The starting design was an antibody Fv modelled against a DUF35 domain-containing protein from Methanobacteriales, with both chains gathered around one target loop.

Target: MSQWKEVKREEEQNEKPNFWEPNVVGETLQGTYIDIEEDVGQFKSKLYTIRTSEGEVKVWGSTVLDGLMEKVDLGVEVRITFKGKQPSKSGKNPWKDFKVEYR

Starting design: VH: QITLKESGPTLVKPTQTLTLTCTVSGFSLTDYSVHWIRQPPGKALEWLGVIYEDDDKRYNAAFMSRLTITKDNSKNQVVLTMNNMDPVDTATYYCARGIDTSRGGFYWGQGTLVTVSS VL: DIQMTQSPSSLSASVGDRVTITCKASQDIVKLLAWYQQKPGKAPKLLIYDASTRHTGVPDRFSGSGYGTDFTFTISSLQPEDIATYFCQQDYSWPLTFGQGTKLEIK

Computed backbone of the complex, before any changes:
Amino acid sequence: MSQWKEVKREEEQNEKPNFWEPNVVGETLQGTYIDIEEDVGQFKSKLYTIRTSEGEVKVWGSTVLDGLMEKVDLGVEVRITFKGKQPSKSGKNPWKDFKVEYR
Amino acid sequence: QITLKESGPTLVKPTQTLTLTCTVSGFSLTDYSVHWIRQPPGKALEWLGVIYEDDDKRYNAAFMSRLTITKDNSKNQVVLTMNNMDPVDTATYYCARGIDTSRGGFYWGQGTLVTVSS
Amino acid sequence: DIQMTQSPSSLSASVGDRVTITCKASQDIVKLLAWYQQKPGKAPKLLIYDASTRHTGVPDRFSGSGYGTDFTFTISSLQPEDIATYFCQQDYSWPLTFGQGTKLEIK
Repeated sequence: MSQWKEVKREEEQNEKPNFWEPNVVGETLQGTYIDIEEDVGQFKSKLYTIRTSEGEVKVWGSTVLDGLMEKVDLGVEVRITFKGKQPSKSGKNPWKDFKVEYR
Repeated sequence: QITLKESGPTLVKPTQTLTLTCTVSGFSLTDYSVHWIRQPPGKALEWLGVIYEDDDKRYNAAFMSRLTITKDNSKNQVVLTMNNMDPVDTATYYCARGIDTSRGGFYWGQGTLVTVSS
Repeated sequence: DIQMTQSPSSLSASVGDRVTITCKASQDIVKLLAWYQQKPGKAPKLLIYDASTRHTGVPDRFSGSGYGTDFTFTISSLQPEDIATYFCQQDYSWPLTFGQGTKLEIK
């Protein structure tokens, strides 16, 4: 007499985007800085990957963030804090301000 | 108001060189990149290349051997030069500007149809 | 090159219908996807960028969603003026590439 075998369903894939796009001053992302992609798309953007306890989180570069992240090596723990938006003098989009800490 | 307008010949013979001019207004070529994109009749759009504000350039590898993009910031003009035209190059040619408020997308010119035939 | 494959290639619908078009990238493009409307003899018009963000002045009936390789464009209630070809474009990797389009017609 053959036993019934359960067909195991595939683990439900988490398809939700995992981006850090802060809107509230003081919002913080903390984790290990594990990757940077450069030259992404028509704006030649940088795309940072931070590994957190809940998974990998992507962060778009910007003028301020790029300047700060240049001073941080891959593999270190970082804490990125959103400091708000500042007006642009050229009539371009407001720029985002950040604080970056590492250990 | 942001505008881009393509101008140049509408008929080119095979083997000839195509020169198209994109005249822009409402923004400065020192602040924004301009792309060239074409659409063969009834087919998908094809990205050809880009010239950036600092004169850096990128070309689609399929066209780069015969494609040149240049600009004159003082004239608000971007120029596409494409050598050795063939009937398969018949298409509507667009110039386009990236949108600085997004991670993608273009503002498009009206386009100009270029027919390559004897 | 990243191939962008749209489905369906053509679609016939009635005014008031919900219309859904899909776009599949051959590689992960994160969310760097735009949707355009193109009417015959006209330049493309940007509707959606960053997969889901409506461009300024685009009516609320147009929406987009997706991440990675699978993207969806929706018209919640089709209007007569929405007859056009719709196509996606990836803005992640060089060369920039476009879907082949979906032609939308009224029944």

Every structure and every effect on binding described here came from computation, and none was measured. Binder residues carry H: or L: for the heavy or light chain, target residues have no prefix, and numbering is sequential along each chain.

On the target loop from D39 to S45, Q42 was surrounded by H:Y52, H:G105, H:F106, L:D91 and L:W94. Salt bridges joined H:D56 to K44 and H:R58 to D39. Nearby, CDR-L1 lay against F19, E21 and W60, while CDR-H3 reached N93. Each trial altered the template, meaning the best design so far.

## Trial 1: H:G98Q

The substitution was G to Q at position H:98, where the CDR-H3 glycine grazed Q42 and F43. The modelled interface deteriorated. The variant could not be placed reliably, perhaps because there was little room for a side chain.

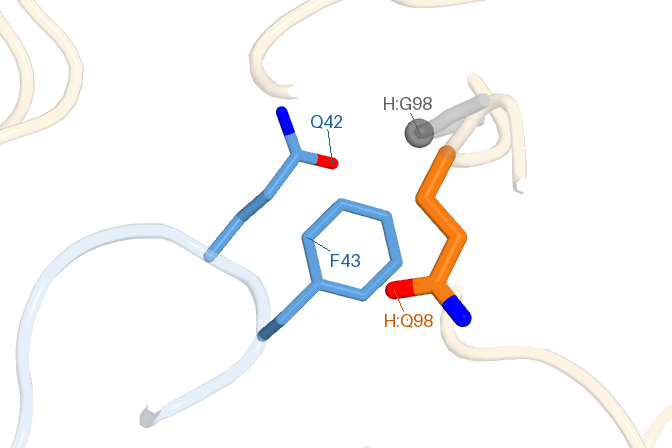
H:G98Q near Q42 and F43, with the old residue gray, the new one orange and target residues blue. Throughout, dashed lines are the polar contacts of just the one model drawn; a bond that most other predictions lack is treated as absent in the text.

## Trial 2: H:D100T

D to T at position H:100 changed a CDR-H3 residue whose backbone hydrogen-bonded to N93. The modelled interface held about level, and the template was kept. Threonine rested against F43 instead, and L:Y67 lost contact with P17, so gains and losses may have cancelled.

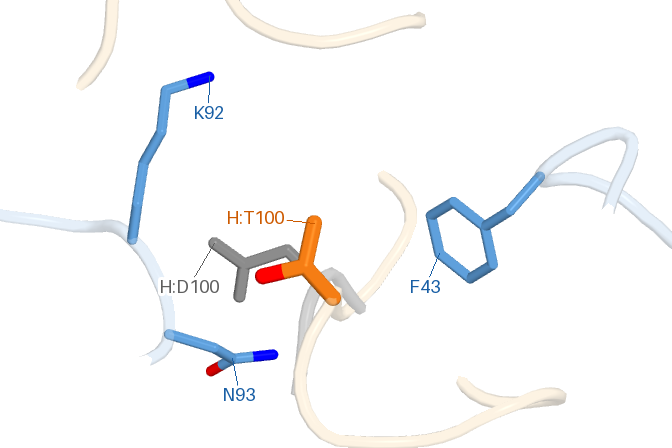
H:D100T with target F43, K92 and N93.

## Trial 3: H:T101Q and L:V30Y

T to Q at position H:101 came with V to Y at position L:30. The CDR-H3 threonine had touched N93, and the CDR-L1 valine F19. The modelled interface improved, and both substitutions entered the template.

H:Q101 only brushed N93, but L:Y30 lay against F19, E37, L47 and K58 and hydrogen-bonded to E37 and K58. A ring tipped with a hydroxyl plausibly suited this mixed nonpolar and charged patch, although this trial alone could not divide the credit. Elsewhere, L:D91 lost its bond to the Q42 side chain.

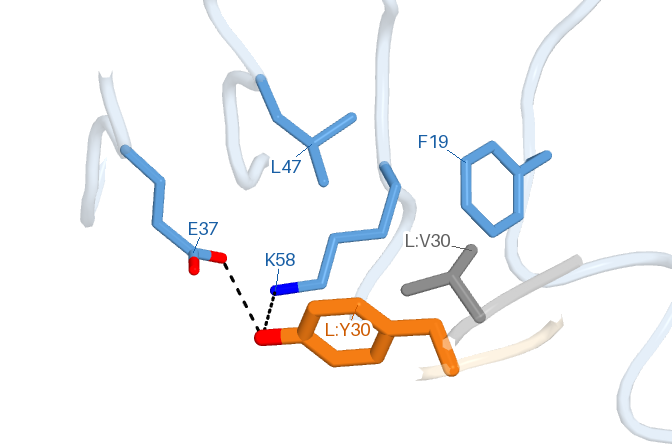
L:V30Y with target F19, E37, L47 and K58.

## Trial 4: H:G98L

G to L at position H:98 put a hydrophobic residue where glycine skimmed Q42 and F43. The modelled interface deteriorated sharply, and no dependable placement emerged. Since polar glutamine had also fared badly, the likely problem was bulk, or a backbone shape that needed glycine.

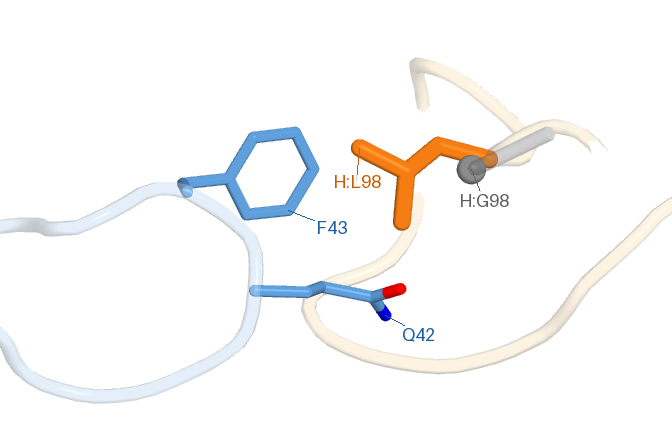
H:G98L with target Q42 and F43.

## Trial 5: H:G105E

In CDR-H3, G to E at position H:105 replaced a glycine that hydrogen-bonded to Q42 through its backbone. A large deterioration of the modelled interface followed. Glutamate hardly reached Q42, the backbone bond vanished, and L:Y30 lost its bonds to E37 and K58. Other light-chain contacts appeared, suggesting that the added side chain had shifted the whole binder.

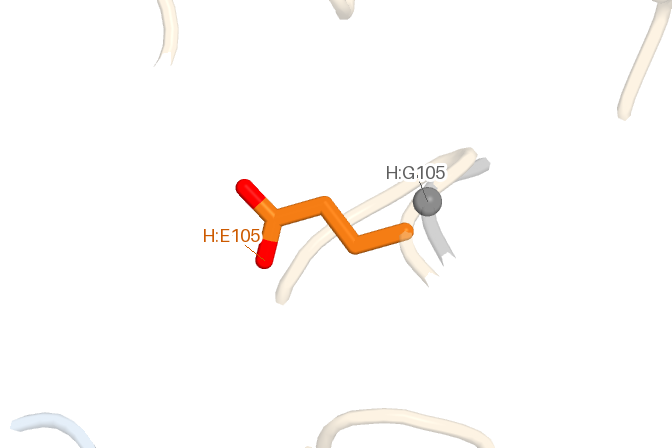
H:G105E, with the old binder laid onto the new pose and no target residue near enough to draw.

## Trial 6: L:Y30E and L:Y92F

This trial combined Y to E at position L:30 with Y to F at position L:92. The first tyrosine had spanned F19, E37, L47 and K58; the second, in CDR-L3, had bonded to E37 and G41 and touched V40. The modelled interface deteriorated.

L:E30 formed a salt bridge with K58 but sat near the negative E37. L:F92 kept the V40 contact and the backbone bond to G41, yet had no hydroxyl for E37. Either change could have been responsible.

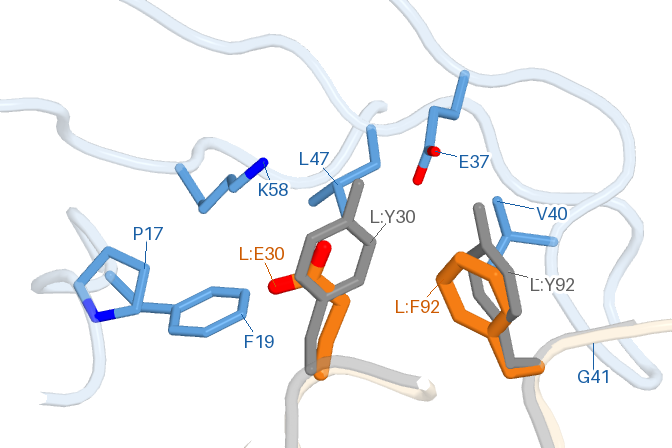
L:Y30E and L:Y92F with target residues including F19, E37, V40 and K58.

## Trial 7: H:Y52E and L:Y30L

Y to E at position H:52 accompanied Y to L at position L:30. H:Y52, in CDR-H2, had bonded to the Q42 backbone and leaned on K44, while L:Y30 had covered the patch around E37 and K58. The modelled interface deteriorated greatly. Glutamate paired with K44 but lost the Q42 bond, and leucine touched only K58. A new salt bridge apparently could not replace what the tyrosines had supplied.

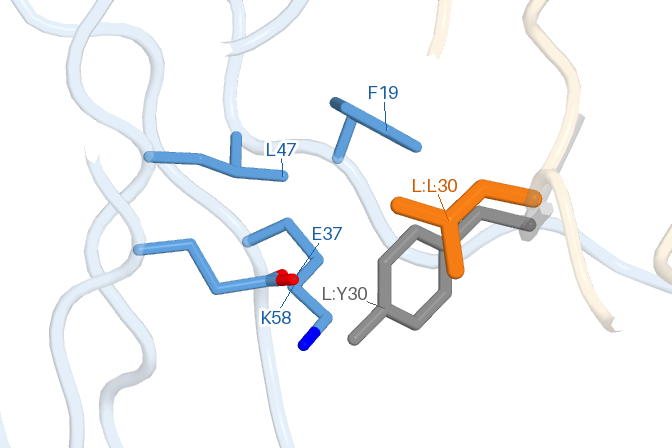
L:Y30L with target F19, E37, L47 and K58.

## Trial 8: H:S102R

S to R at position H:102 altered a CDR-H3 serine with no lasting target contact. This improved the modelled interface, and arginine was carried forward. It made only glancing contact with Q42 and F43, too little to explain the gain.

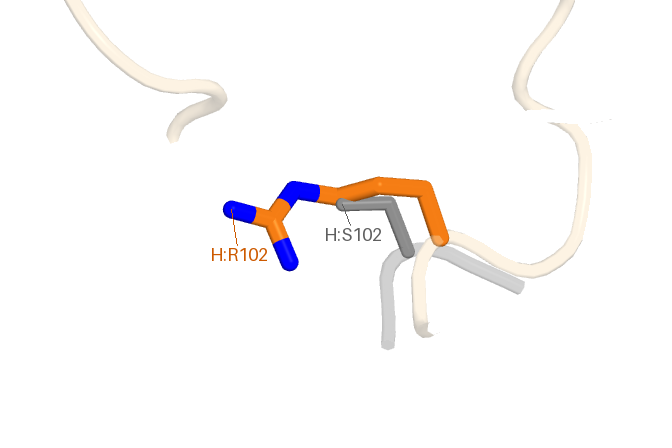
H:S102R, with no target residue near enough to draw.

## Trial 9: H:Y52G

Y to G at position H:52 removed the side chain that met K44 and the Q42 backbone. The modelled interface deteriorated severely. Glycine made no consistent contact, and although L:W94 now touched K44 and L:L96 touched Q42, these seemed poor replacements for the tyrosine's ring and hydroxyl.

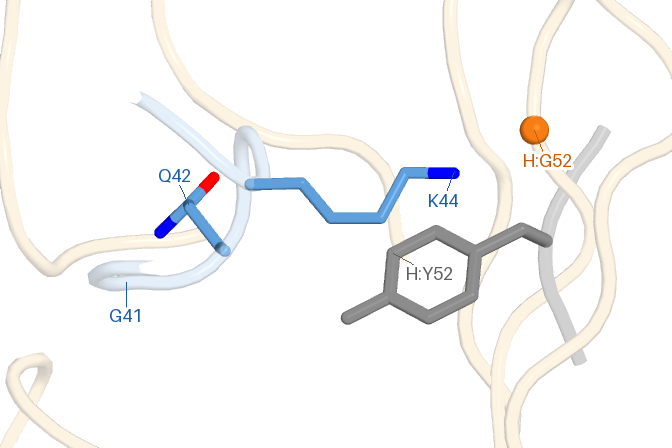
H:Y52G with target G41, Q42 and K44.

## Trial 10: L:D91A

In CDR-L3, D to A at position L:91 changed an aspartate that sat against G41 and Q42 and bonded to the Q42 backbone. The deterioration in the modelled interface was large. No trustworthy arrangement of the complex remained, suggesting that the carboxylate had helped anchor the target loop.

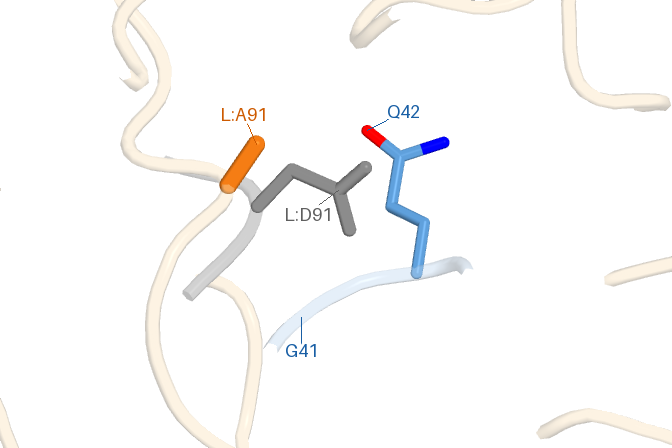
L:D91A with target G41 and Q42.

## Trial 11: L:Y30V

Y to V at position L:30 put the starting residue in place of the tyrosine touching F19, E37, L47 and K58. The modelled interface deteriorated steeply. Valine reached only F19, presumably being too short for the rest and unable to form side-chain hydrogen bonds. This single reversal isolated the value of L:Y30, while that of H:Q101 stayed unknown.

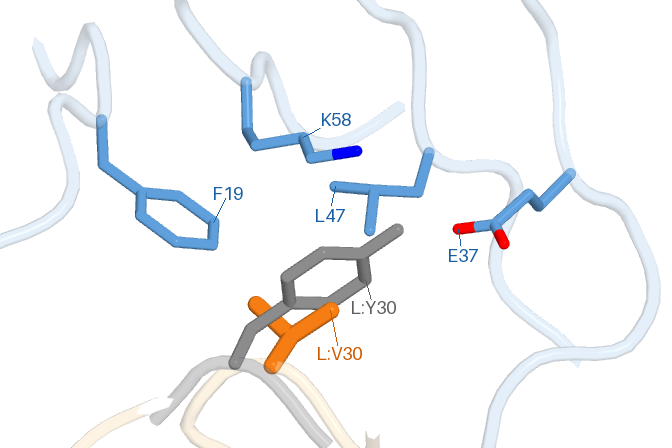
L:Y30V with target F19, E37, L47 and K58.

## Trial 12: L:K31Y

K to Y at position L:31 replaced a CDR-L1 lysine that touched F19 and formed a salt bridge with E21. The modelled interface improved, and the variant became the template.

Tyrosine nestled against K16, F19 and W60 and hydrogen-bonded to E21 and W60. Around it, L:D50 gained a salt bridge with K16, L:S52 bonded to E15, and L:D91 regained its bond to the Q42 side chain. The ring probably filled this aromatic patch better while still giving E21 a polar partner, and removing a positive charge may have let K16 approach.

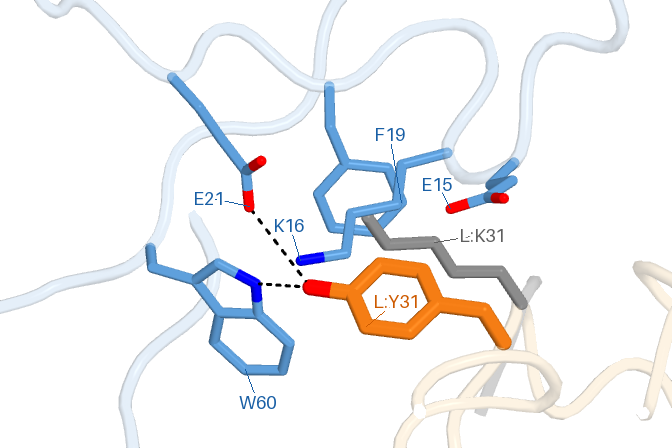
L:K31Y with target E15, K16, F19, E21 and W60.

## Trial 13: H:F106H

F to H at position H:106 exchanged the CDR-H3 ring lying against Q42. The modelled interface deteriorated sharply. Histidine still touched Q42, and H:R103 lost contact with F43, a modest change for so large an effect. The smaller, more polar ring may have supported the loop less well.

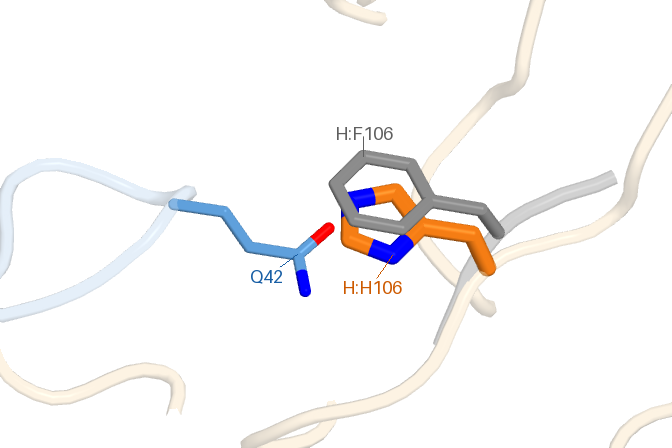
H:F106H with target Q42.

## Trial 14: H:Y52D and L:Y92H

Y to D at position H:52 was paired with Y to H at position L:92. The former tyrosine had engaged Q42 and K44, the latter E37, V40 and G41. Together they caused the modelled interface to deteriorate greatly, leaving the binder's position uncertain. Both sides of the target loop may have lost support, but the effects could not be separated.

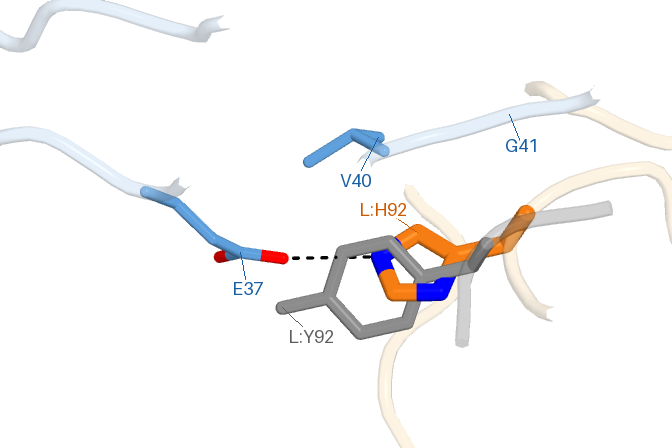
L:Y92H with target E37, V40 and G41.

## Trial 15: L:S52T and L:D91E

S to T at position L:52 and D to E at position L:91 each added one carbon. The CDR-L2 serine had bonded to E15, and the aspartate to both backbone and side chain of Q42. The modelled interface deteriorated. Threonine preserved the E15 contacts, whereas glutamate kept only the bond to the Q42 side chain, making its extra length the likelier, though unproven, cause.

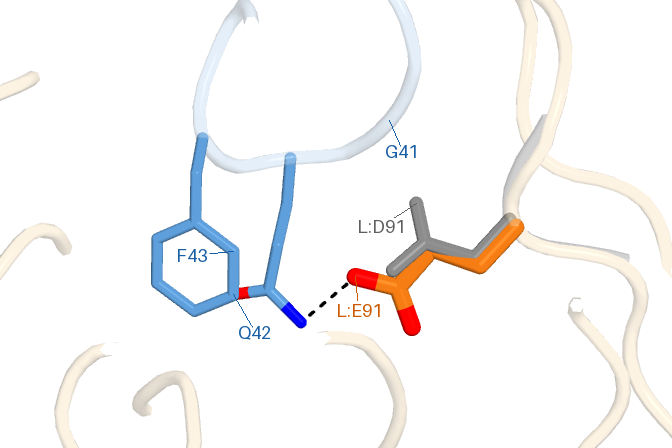
L:D91E with target G41, Q42 and F43.

## Trial 16: H:Y52W and L:Y31K

Y to W at position H:52 came with Y to K at position L:31. H:Y52 had contacted Q42 and K44, and L:Y31 had met K16, F19, E21 and W60. The modelled interface deteriorated by a wide margin.

Tryptophan kept the old contacts, but nearby H:R58 lost its salt bridge with D39. Lysine reached only F19 and E21, and L:D50 parted from K16. Undoing the substitution from trial 12 probably explained some of the loss, and tryptophan's bulk may have added to it.

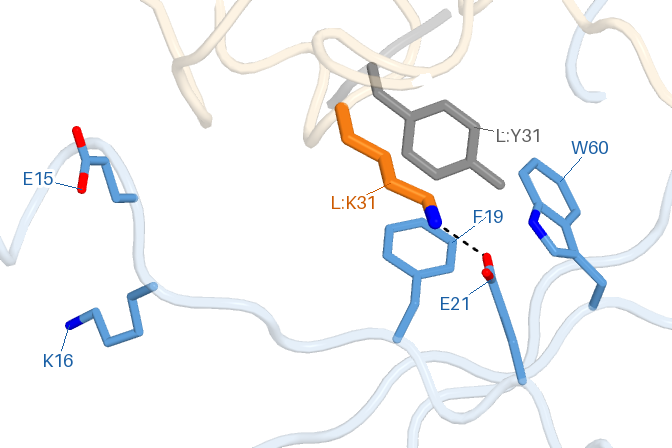
L:Y31K with target E15, K16, F19, E21 and W60.

## Trial 17: H:Y52D and L:W94N

Y to D at position H:52 was joined by W to N at position L:94. The tyrosine had met Q42 and K44; the CDR-L3 tryptophan had covered G41 and Q42 and bonded to the D39 backbone. The modelled interface deteriorated heavily, with no convincing placement. Small polar residues probably could not enclose the loop as the rings had, though neither substitution was tested alone.

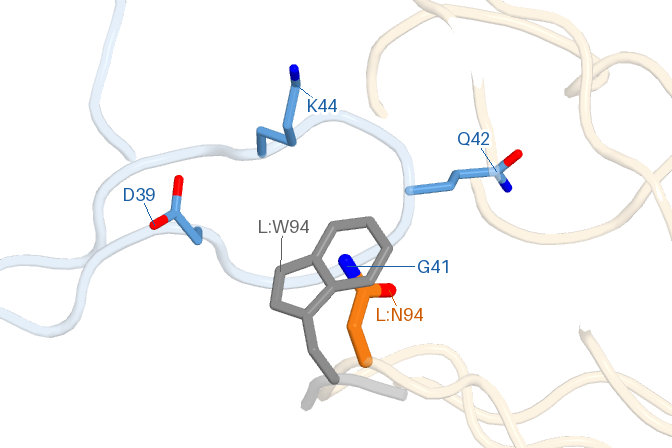
L:W94N with target D39, G41, Q42 and K44.

## Trial 18: H:R58H and L:D91H

R to H at position H:58 accompanied D to H at position L:91. The CDR-H2 arginine had paired with D39 while lying near the positive K44, and the aspartate had held Q42. The result was a large deterioration of the modelled interface, and the new contacts could not be assigned. Losing L:D91 might have sufficed, given trial 10, so the role of H:R58 stayed unresolved.

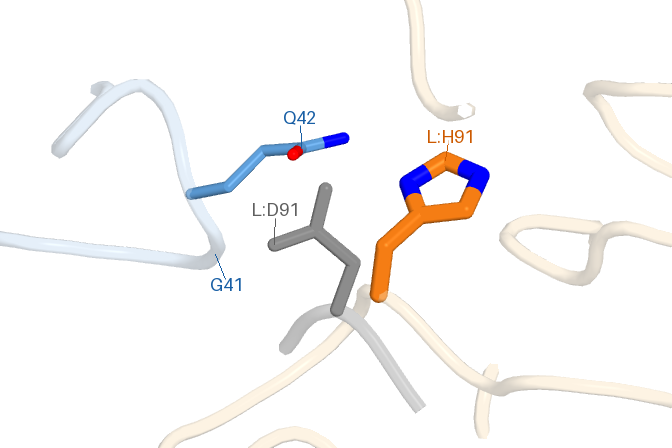
L:D91H with target G41 and Q42.

## What the predictions favored

The best design came from trial 12 and carried H:T101Q, H:S102R, L:V30Y and L:K31Y. Its modelled interface was confidently predicted and greatly improved over the start.

Final design: VH: QITLKESGPTLVKPTQTLTLTCTVSGFSLTDYSVHWIRQPPGKALEWLGVIYEDDDKRYNAAFMSRLTITKDNSKNQVVLTMNNMDPVDTATYYCARGIDQRRGGFYWGQGTLVTVSS VL: DIQMTQSPSSLSASVGDRVTITCKASQDIYYLLAWYQQKPGKAPKLLIYDASTRHTGVPDRFSGSGYGTDFTFTISSLQPEDIATYFCQQDYSWPLTFGQGTKLEIK

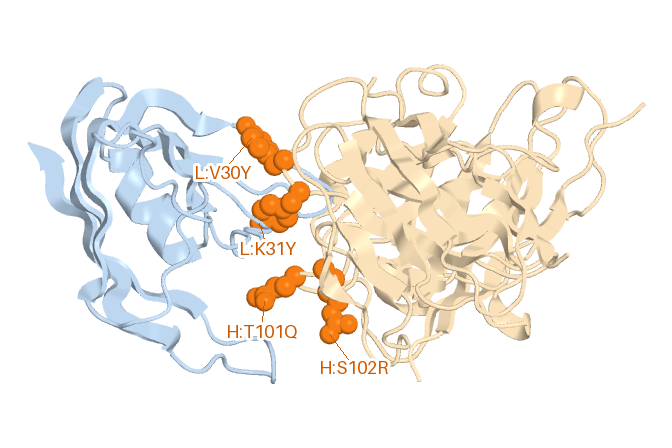
The final complex, with the target pale blue, the binder pale orange and side chains that differ from the start as orange spheres.

The predictions favored a close enclosure of Q42 and its loop: tyrosine at H:52, a short carboxylate at L:91, phenylalanine at H:106, and glycines at H:98 and H:105. Keeping L:Y92, L:W94 and H:R58 also looked prudent, although that evidence came only from paired substitutions.

Beside this core, they favored tyrosines at L:30 and L:31, whose rings covered the surface around F19 while their hydroxyls reached polar partners. Arginine at H:102 helped for unclear reasons. They disfavored adding side chains to the two glycines, shortening or lengthening L:D91, and trading a well-packed, hydrogen-bonded tyrosine for a smaller residue or a lone salt bridge.